Q: The target is a B12-binding domain-containing protein from Amycolatopsis, and the binder is an antibody Fv.

Target: MLVVEFGKPDPAAVALGRALRDDGMEVVHAGPLDTIEQILRTAEQEDPDAVAVLGERPPPDLEQALDPVRVVPVDAGTTPEKAAERLRGGRSHTAGAPSDRVR

Starting design: VH: EVQLVQSGAEVKKPGASVKVSCKASGYTFTYRRMHWVRQAPGQGLEWIGGIVPIFGITKYRQKFQGRVTMTADTSTSTVYMELSSLRSEDTAVYYCARALIDEDSGYTTSGFGVWGQGTLVTVSS VL: DVQVTQSPSSLSASVGDRVTITCRSSQSRSAENLRRTLSWYLHKPGKAPQLLIYEASNRASGVPDRFSGSGSGTDFTLTISSLQPEDFATYYCMQLRFTSATFGQGTKVEIK

Predicted complex (target, then binder):
């Protein structure tokens, strides 16, 4: 599991990391990072199952570059416990469905 | 139409280098990871590495680390794979491949659904 | 290091037979992640590999219904319900991680 503070520090990152570790996950913290490239290079090194992004909203290009790894934006209104629940879940809009539009 | 078109067959001597190209069309090339896979005669499929074109971020199988270099030219939508210090066991068909993309979501799937036609590289004395 | 092991390495079968090929990943990841990252390929000499199954169980476009994939935990199967003459080929599973891929060693399906 990779926890990224994008664009600015986010105090919630420590609490999220604790909640994920309490849930039995291996957590790597990265941040603050300012660019998509920095996130990608960190993910290349860490090979995470999912990436939680705190701070600024990540651009859509990040999700494209990180596939098949889940990118979960975590906003200020989300508790660490709720964010951890979302990180345990699969990708809801792409999971397992056959599509004529898969190419 | 999504297509990957590779450069033609090559014959090389041991110790030389080879550079194979893969030109992509029909999709947004810049952020989509491109993979390289080979098959030597009588052997299975072997993943070599991949590249994110816009940033030049690469990952190579450990076996090839130090001998392979992947680059991209986003202006021509082309990826290159260069393999140096060639040996006879590098004789293989080399493929570029991309994972499937769900057009509705933009997410990739776990499968390489788009393949180049292959490039035969023969290394002989 | 991720290891992906196929079984059997080869088999002989007749047209109409049910064929099952297995694939096991050594990687300790969640079952959901392993299933999402597993795919199956058909390969014939002189042709590019053909994707059969992605995300463990989804048939790629144009793949006949006789091909099916399943799996749980670290163990996955490809089943050909009724082998056809065109199905004599080598089959590979592959696990796709974020930045890397690992193919199984292959299973050659030969005519009996």

How does this design sit on the target?

A: All structures and binding effects here are computed predictions, with no experimental measurements behind them. H: and L: mark the heavy and light chains, target residues have no prefix, and numbering runs sequentially along each chain.

In CDR-H2, H:F55 and H:I57 cover the helix that carries I36, E37, L40, R41 and E44. In CDR-L3, L:F98 sits among A43, E44, L66 and V69. Around these hydrophobic contacts, salt bridges join H:R33 to E44, H:R32 to D67, L:R97 to D47, and L:R29 to D47 and D49. CDR-H3 holds the target's tail, R101 to R103.

Q: What does L:F98L do to the contact with A43, E44, L66 and V69?

A: The mutation is predicted to be beneficial, and this variant becomes the parent, the design against which later variants are compared. Leucine touches the same residues. Elsewhere, H:V52 now meets L40 and L:T37 meets P68, while H:Y107 leaves R91. A smaller, branched side chain probably fits this largely nonpolar patch better than the ring, letting neighbouring loops settle closer.

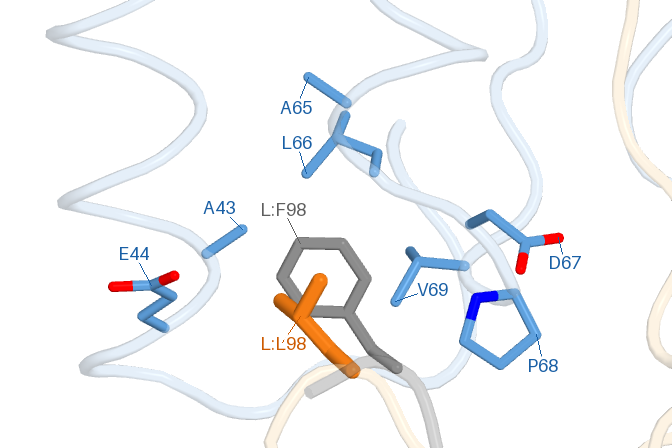
L:F98L is shown with the old side chain in gray, the new one in orange, and target residues including A43, E44, L66 and V69 in blue. Throughout, dashed lines are the polar contacts of just the one model drawn; the discussion ignores those that don't recur across predictions.

Q: H:I57 rests against L40 and R41. What happens with H:I57W?

A: It is predicted to be strongly deleterious, so the parent stays. No reliable binding arrangement emerges, leaving no new contacts to interpret. One possibility is that the bulky indole cannot fit against the helix where isoleucine does.

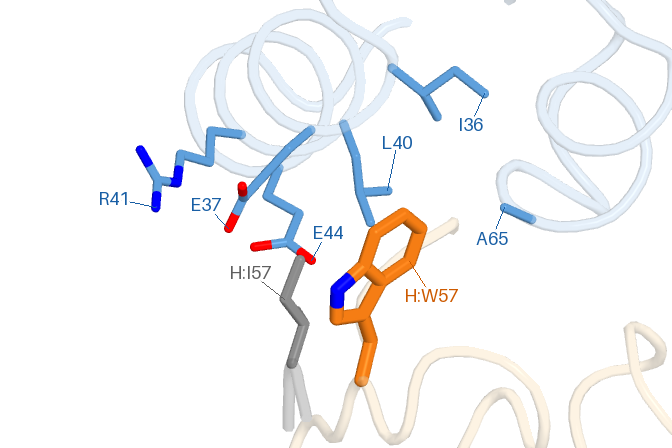
H:I57W is shown with target residues E37, L40, R41 and E44.

Q: The framework residue L:Y54 touches P98. How does L:Y54W fare?

A: This variant is predicted to be neutral and is not kept. Tryptophan contacts V102 instead, while H:Y31 loses Q64 and H:Y107 loses E63. The larger ring seems to exchange one tail contact for another with no net advantage.

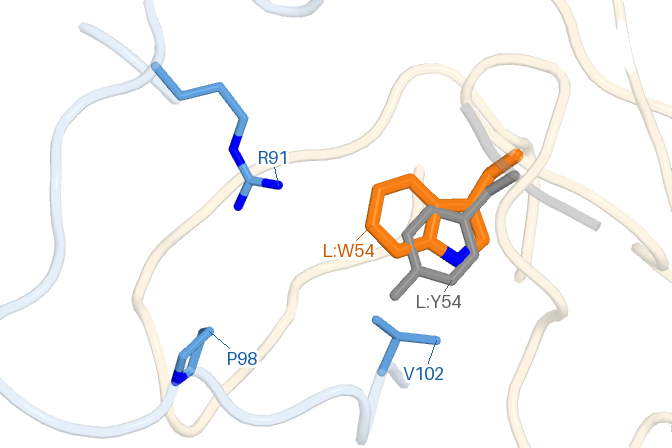
L:Y54W appears with target residues R91, P98 and V102.

Q: L:S30 only grazes D49. What about L:S30H?

A: The change is predicted to be deleterious, and serine stays. Histidine lies against D49 and hydrogen-bonds to it, but neighbouring L:R29 loses its salt bridge and backbone hydrogen bond to D47, gaining a salt bridge to E26. H:Y107 also picks up R91, and H:Y31 loses Q64. The new bond plausibly fails to repay the disturbance at D47.

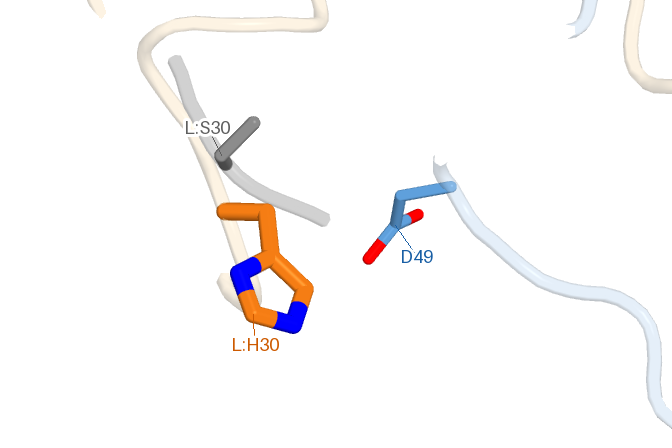
L:S30H is drawn with target residue D49.

Q: In the parent, H:R32 lies against Q64. What does H:R32L do?

A: It is predicted to be beneficial and joins L:F98L in the parent. Leucine keeps the Q64 contact, and new ones form from H:Y31 to A65, H:I57 to E37 and H:I101 to Q64. Replacing a long, charged side chain with a compact one may let the heavy chain sit more snugly on the target's helices.

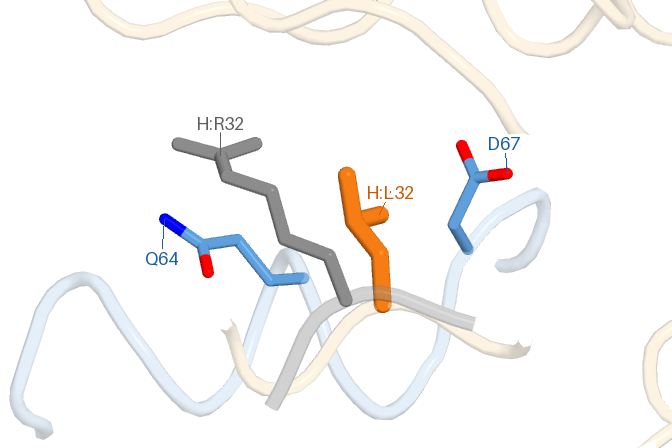
H:R32L is shown with target residues Q64 and D67.

Q: L:L98 now touches L40, A43, E44, L66 and V69. What follows from L:L98A?

A: This mutation is predicted to be strongly deleterious, so leucine remains. Alanine only brushes D47 and the stretch from L66 to V69. H:Y31 also loses I36 and Q64, and H:I57 loses E37. Taken with the phenylalanine result, this suggests a preferred size: alanine leaves the patch unfilled, while leucine fills it without the bulk of a ring.

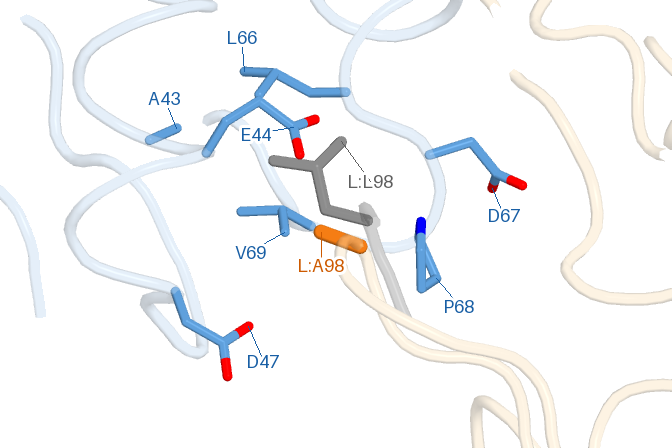
L:L98A appears with target residues including A43, E44, L66 and V69.

Q: H:F55 covers I36, E37 and L40. How does H:F55G compare?

A: It is predicted to be strongly deleterious and is set aside. Glycine retains only a faint contact with E37. H:Y31 loses Q64, H:K59 loses E44, and the backbone hydrogen bond between H:E103 and R101 disappears. The likely cost is uncovering nonpolar I36 and L40, though glycine may also loosen the loop.

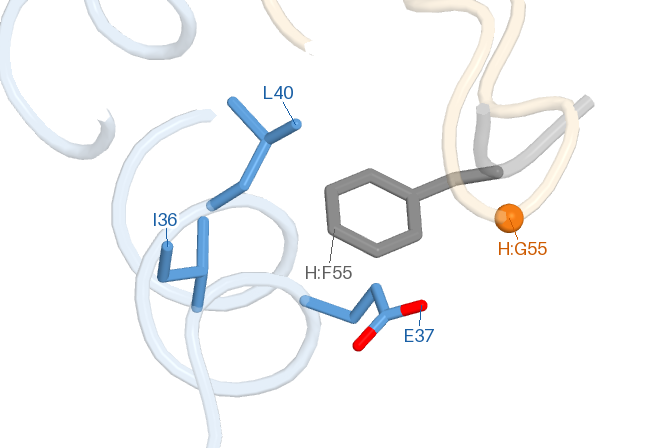
H:F55G is drawn with target residues I36, E37 and L40.

Q: L:N58 in CDR-L2 has no persistent contact with the target. Does L:N58E matter?

A: The variant is predicted to be neutral, leaving the parent unchanged. Glutamate finds no lasting partner either. H:T108 gains Q64, while hydrogen bonds from H:D104 to S99, L:E55 to H93 and L:S61 to D100 are lost. These bonds near the target's end may contribute little.

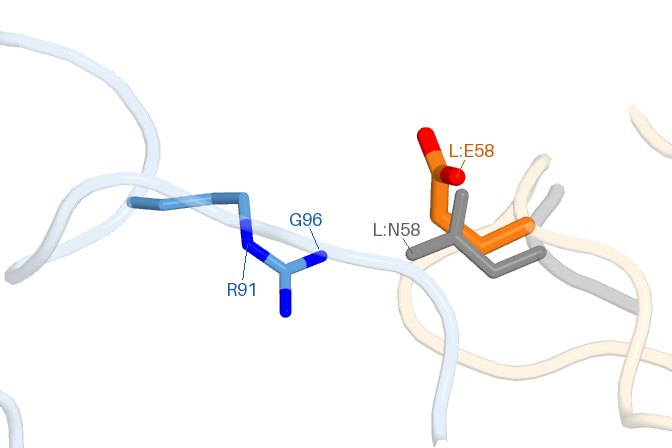
L:N58E is shown with target residues R91 and G96.

Q: L:N33 sits against D49. What is the effect of L:N33D?

A: It is predicted to be neutral and is not carried forward. Aspartate puts a negative charge near that of D49, and contacts from H:K59 to E44, L:R29 to D47 and L:S61 to D100 are reduced or lost. A penalty would seem likely, and the contacts do not explain its absence.

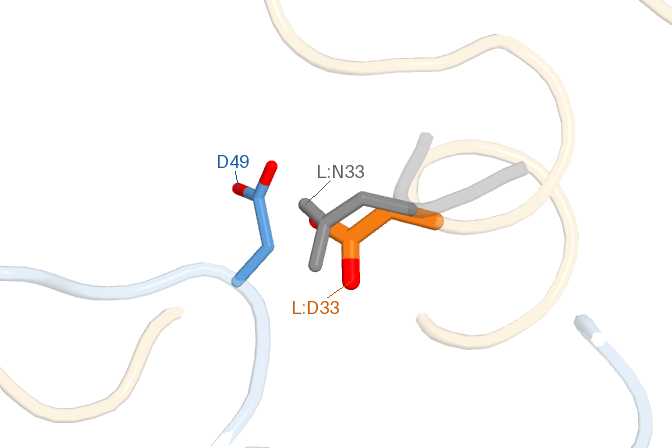
L:N33D appears with target residue D49.

Q: H:Y107 in CDR-H3 leans on H93. What happens with H:Y107S?

A: This change is predicted to be neutral, so tyrosine stays. Serine just reaches E63, and H:T108 gains Q64. Hydrogen bonds from L:R29 to the P48 backbone, L:E55 to H93 and L:S61 to D100 drop out. The ring's contact with H93 appears dispensable.

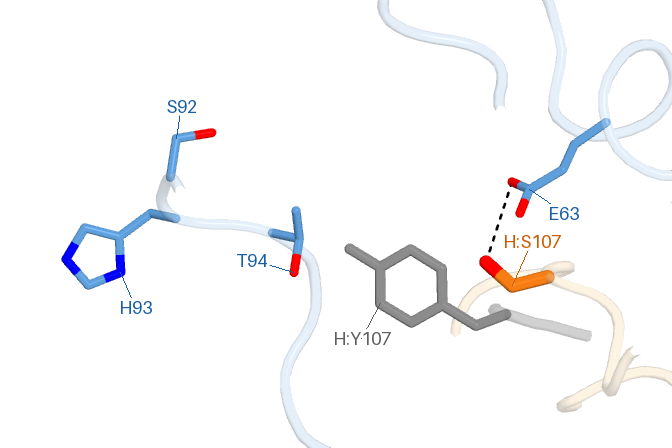
H:Y107S is drawn with target residues E63, S92, H93 and T94.

Q: H:F29 in CDR-H1 makes no consistent target contact. What does H:F29S do?

A: It is predicted to be beneficial, and the variant becomes the parent. Serine hydrogen-bonds to Q64, and the binder shifts on the target. The H:G106 backbone also bonds to Q64, and H:T108 settles against it. Meanwhile H:Y31 leaves Q64, and H:V2 and H:R98 release R103. The new bonds around Q64 may outweigh those losses, although the serine's own bond cannot be separated from any reshaping caused by removing the ring.

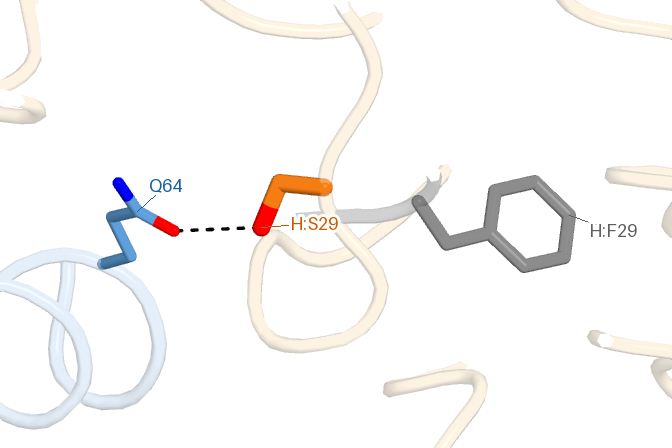
H:F29S is shown with target residue Q64.

Q: H:T109 has no regular partner on the target. How does H:T109V fare?

A: The mutation is predicted to be neutral and is not adopted. Valine skims V102, and H:V2, H:Y27 and H:R98 engage R103, while L:R29 no longer lies against D49. Recovering tail contacts brings no evident gain, which fits a minor role for the tail.

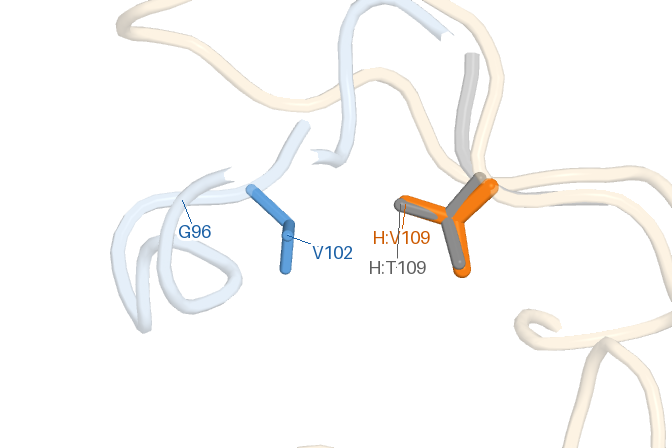
H:T109V appears with target residues G96 and V102.

Q: In this parent, H:Y107 touches P60, E63 and H93. What about H:Y107F?

A: It is predicted to be neutral, and the parent stands. Phenylalanine keeps only the E63 contact, suggesting that the hydroxyl and the contacts with P60 and H93 add little.

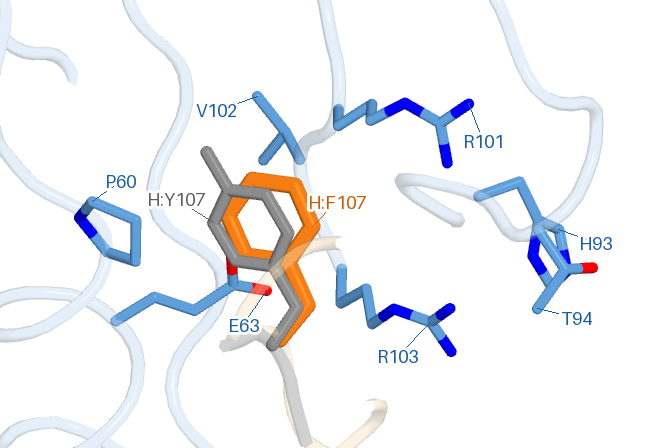
H:Y107F is drawn with target residues including P60, E63 and H93.

Q: L:N33 still rests on D49. What does L:N33H change?

A: This variant is predicted to be neutral and is not retained. Histidine rests on D49 too, while L:R29 loses its close packing there. With aspartate also tolerated, the position seems fairly indifferent among these polar side chains.

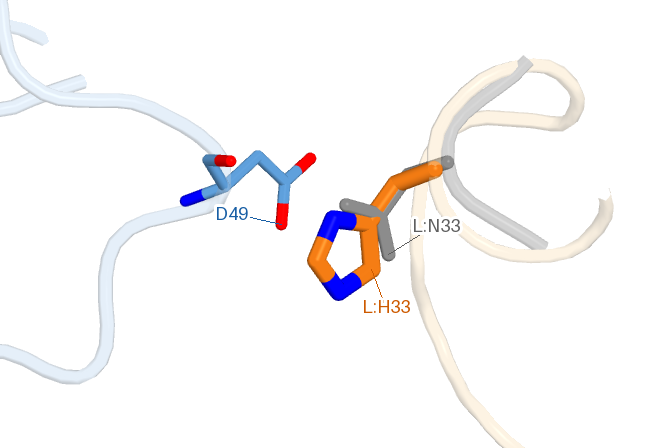
L:N33H is shown with target residue D49.

Q: L:T99 contacts E44. What comes of L:T99R?

A: The mutation is predicted to be neutral, so threonine remains. Arginine touches E44 and D47, hydrogen-bonding to the E44 backbone and forming a salt bridge with D47. H:E103 gains a salt bridge to R103, but L:L98 loses L40. That loss, along with the cost of stripping water from charged groups, may cancel the added polar contacts.

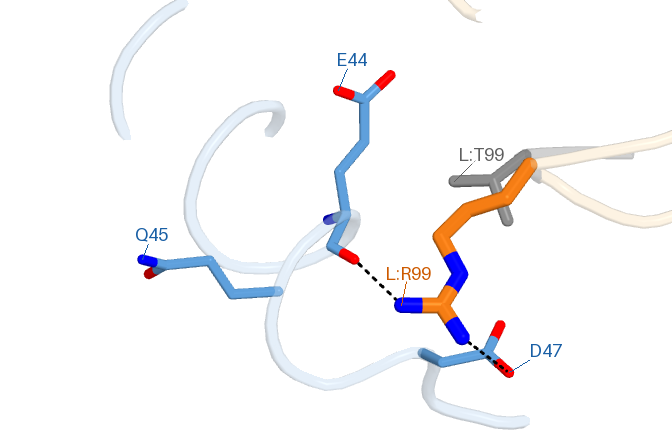
L:T99R appears with target residues E44, Q45 and D47.

Q: How does H:Y107P fare, given that the tyrosine meets P60, E63 and H93?

A: It is predicted to be neutral, and the parent is kept. Proline makes no sustained target contact. H:G106 and H:T108 lose Q64, and L:R29 loses its packing against D49. As with serine and phenylalanine, the tyrosine seems unnecessary. The result also cautions against crediting the benefit of H:F29S mainly to the CDR-H3 contacts with Q64.

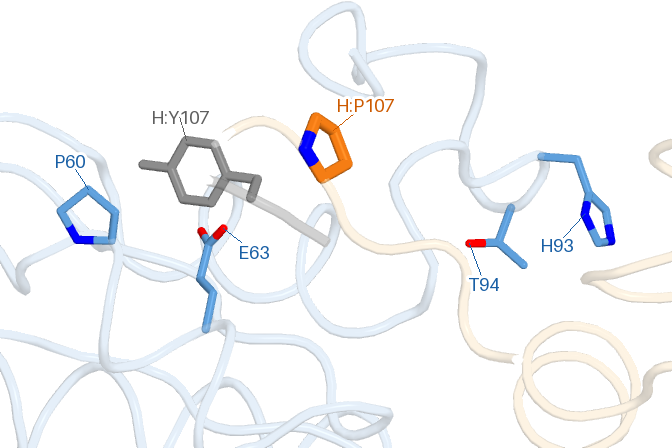
H:Y107P is drawn with target residues P60, E63, H93 and T94.

Q: Which design comes out best overall?

A: The variant H:F29S/H:R32L/L:F98L does. Together these mutations are predicted to be strongly beneficial relative to the start, and the interface is modelled with confidence.

Best design: VH: EVQLVQSGAEVKKPGASVKVSCKASGYTSTYLRMHWVRQAPGQGLEWIGGIVPIFGITKYRQKFQGRVTMTADTSTSTVYMELSSLRSEDTAVYYCARALIDEDSGYTTSGFGVWGQGTLVTVSS VL: DVQVTQSPSSLSASVGDRVTITCRSSQSRSAENLRRTLSWYLHKPGKAPQLLIYEASNRASGVPDRFSGSGSGTDFTLTISSLQPEDFATYYCMQLRLTSATFGQGTKVEIK

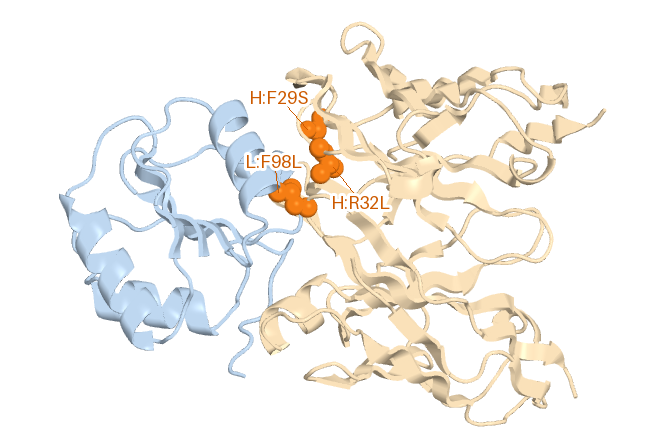
The whole complex is shown with the target in pale blue, the binder in pale orange, and the side chains that differ from the start as orange spheres.

Q: What does this target want from a binder?

A: The predictions favor well-fitted hydrophobic side chains on its helical face: leucine at L:98 against L40, A43, E44, L66 and V69, phenylalanine at H:55 over I36, E37 and L40, and isoleucine at H:57 beside L40 and R41. Near Q64, they favor a compact nonpolar leucine at H:32 and a small, hydrogen-bonding serine at H:29. The best model also pairs H:R33, L:R29 and L:R97 with the acidic residues E44, D47 and D49, though no variant tests those arginines directly.

They argue against cutting back L:98 or H:55, placing a bulky tryptophan at H:57, or gaining a bond at L:30 while disturbing L:R29. The mutations at H:107, H:109, L:33, L:54, L:58 and L:99 make little predicted difference, so fit against the helices appears to matter more than extra polar contacts or a grip on the tail.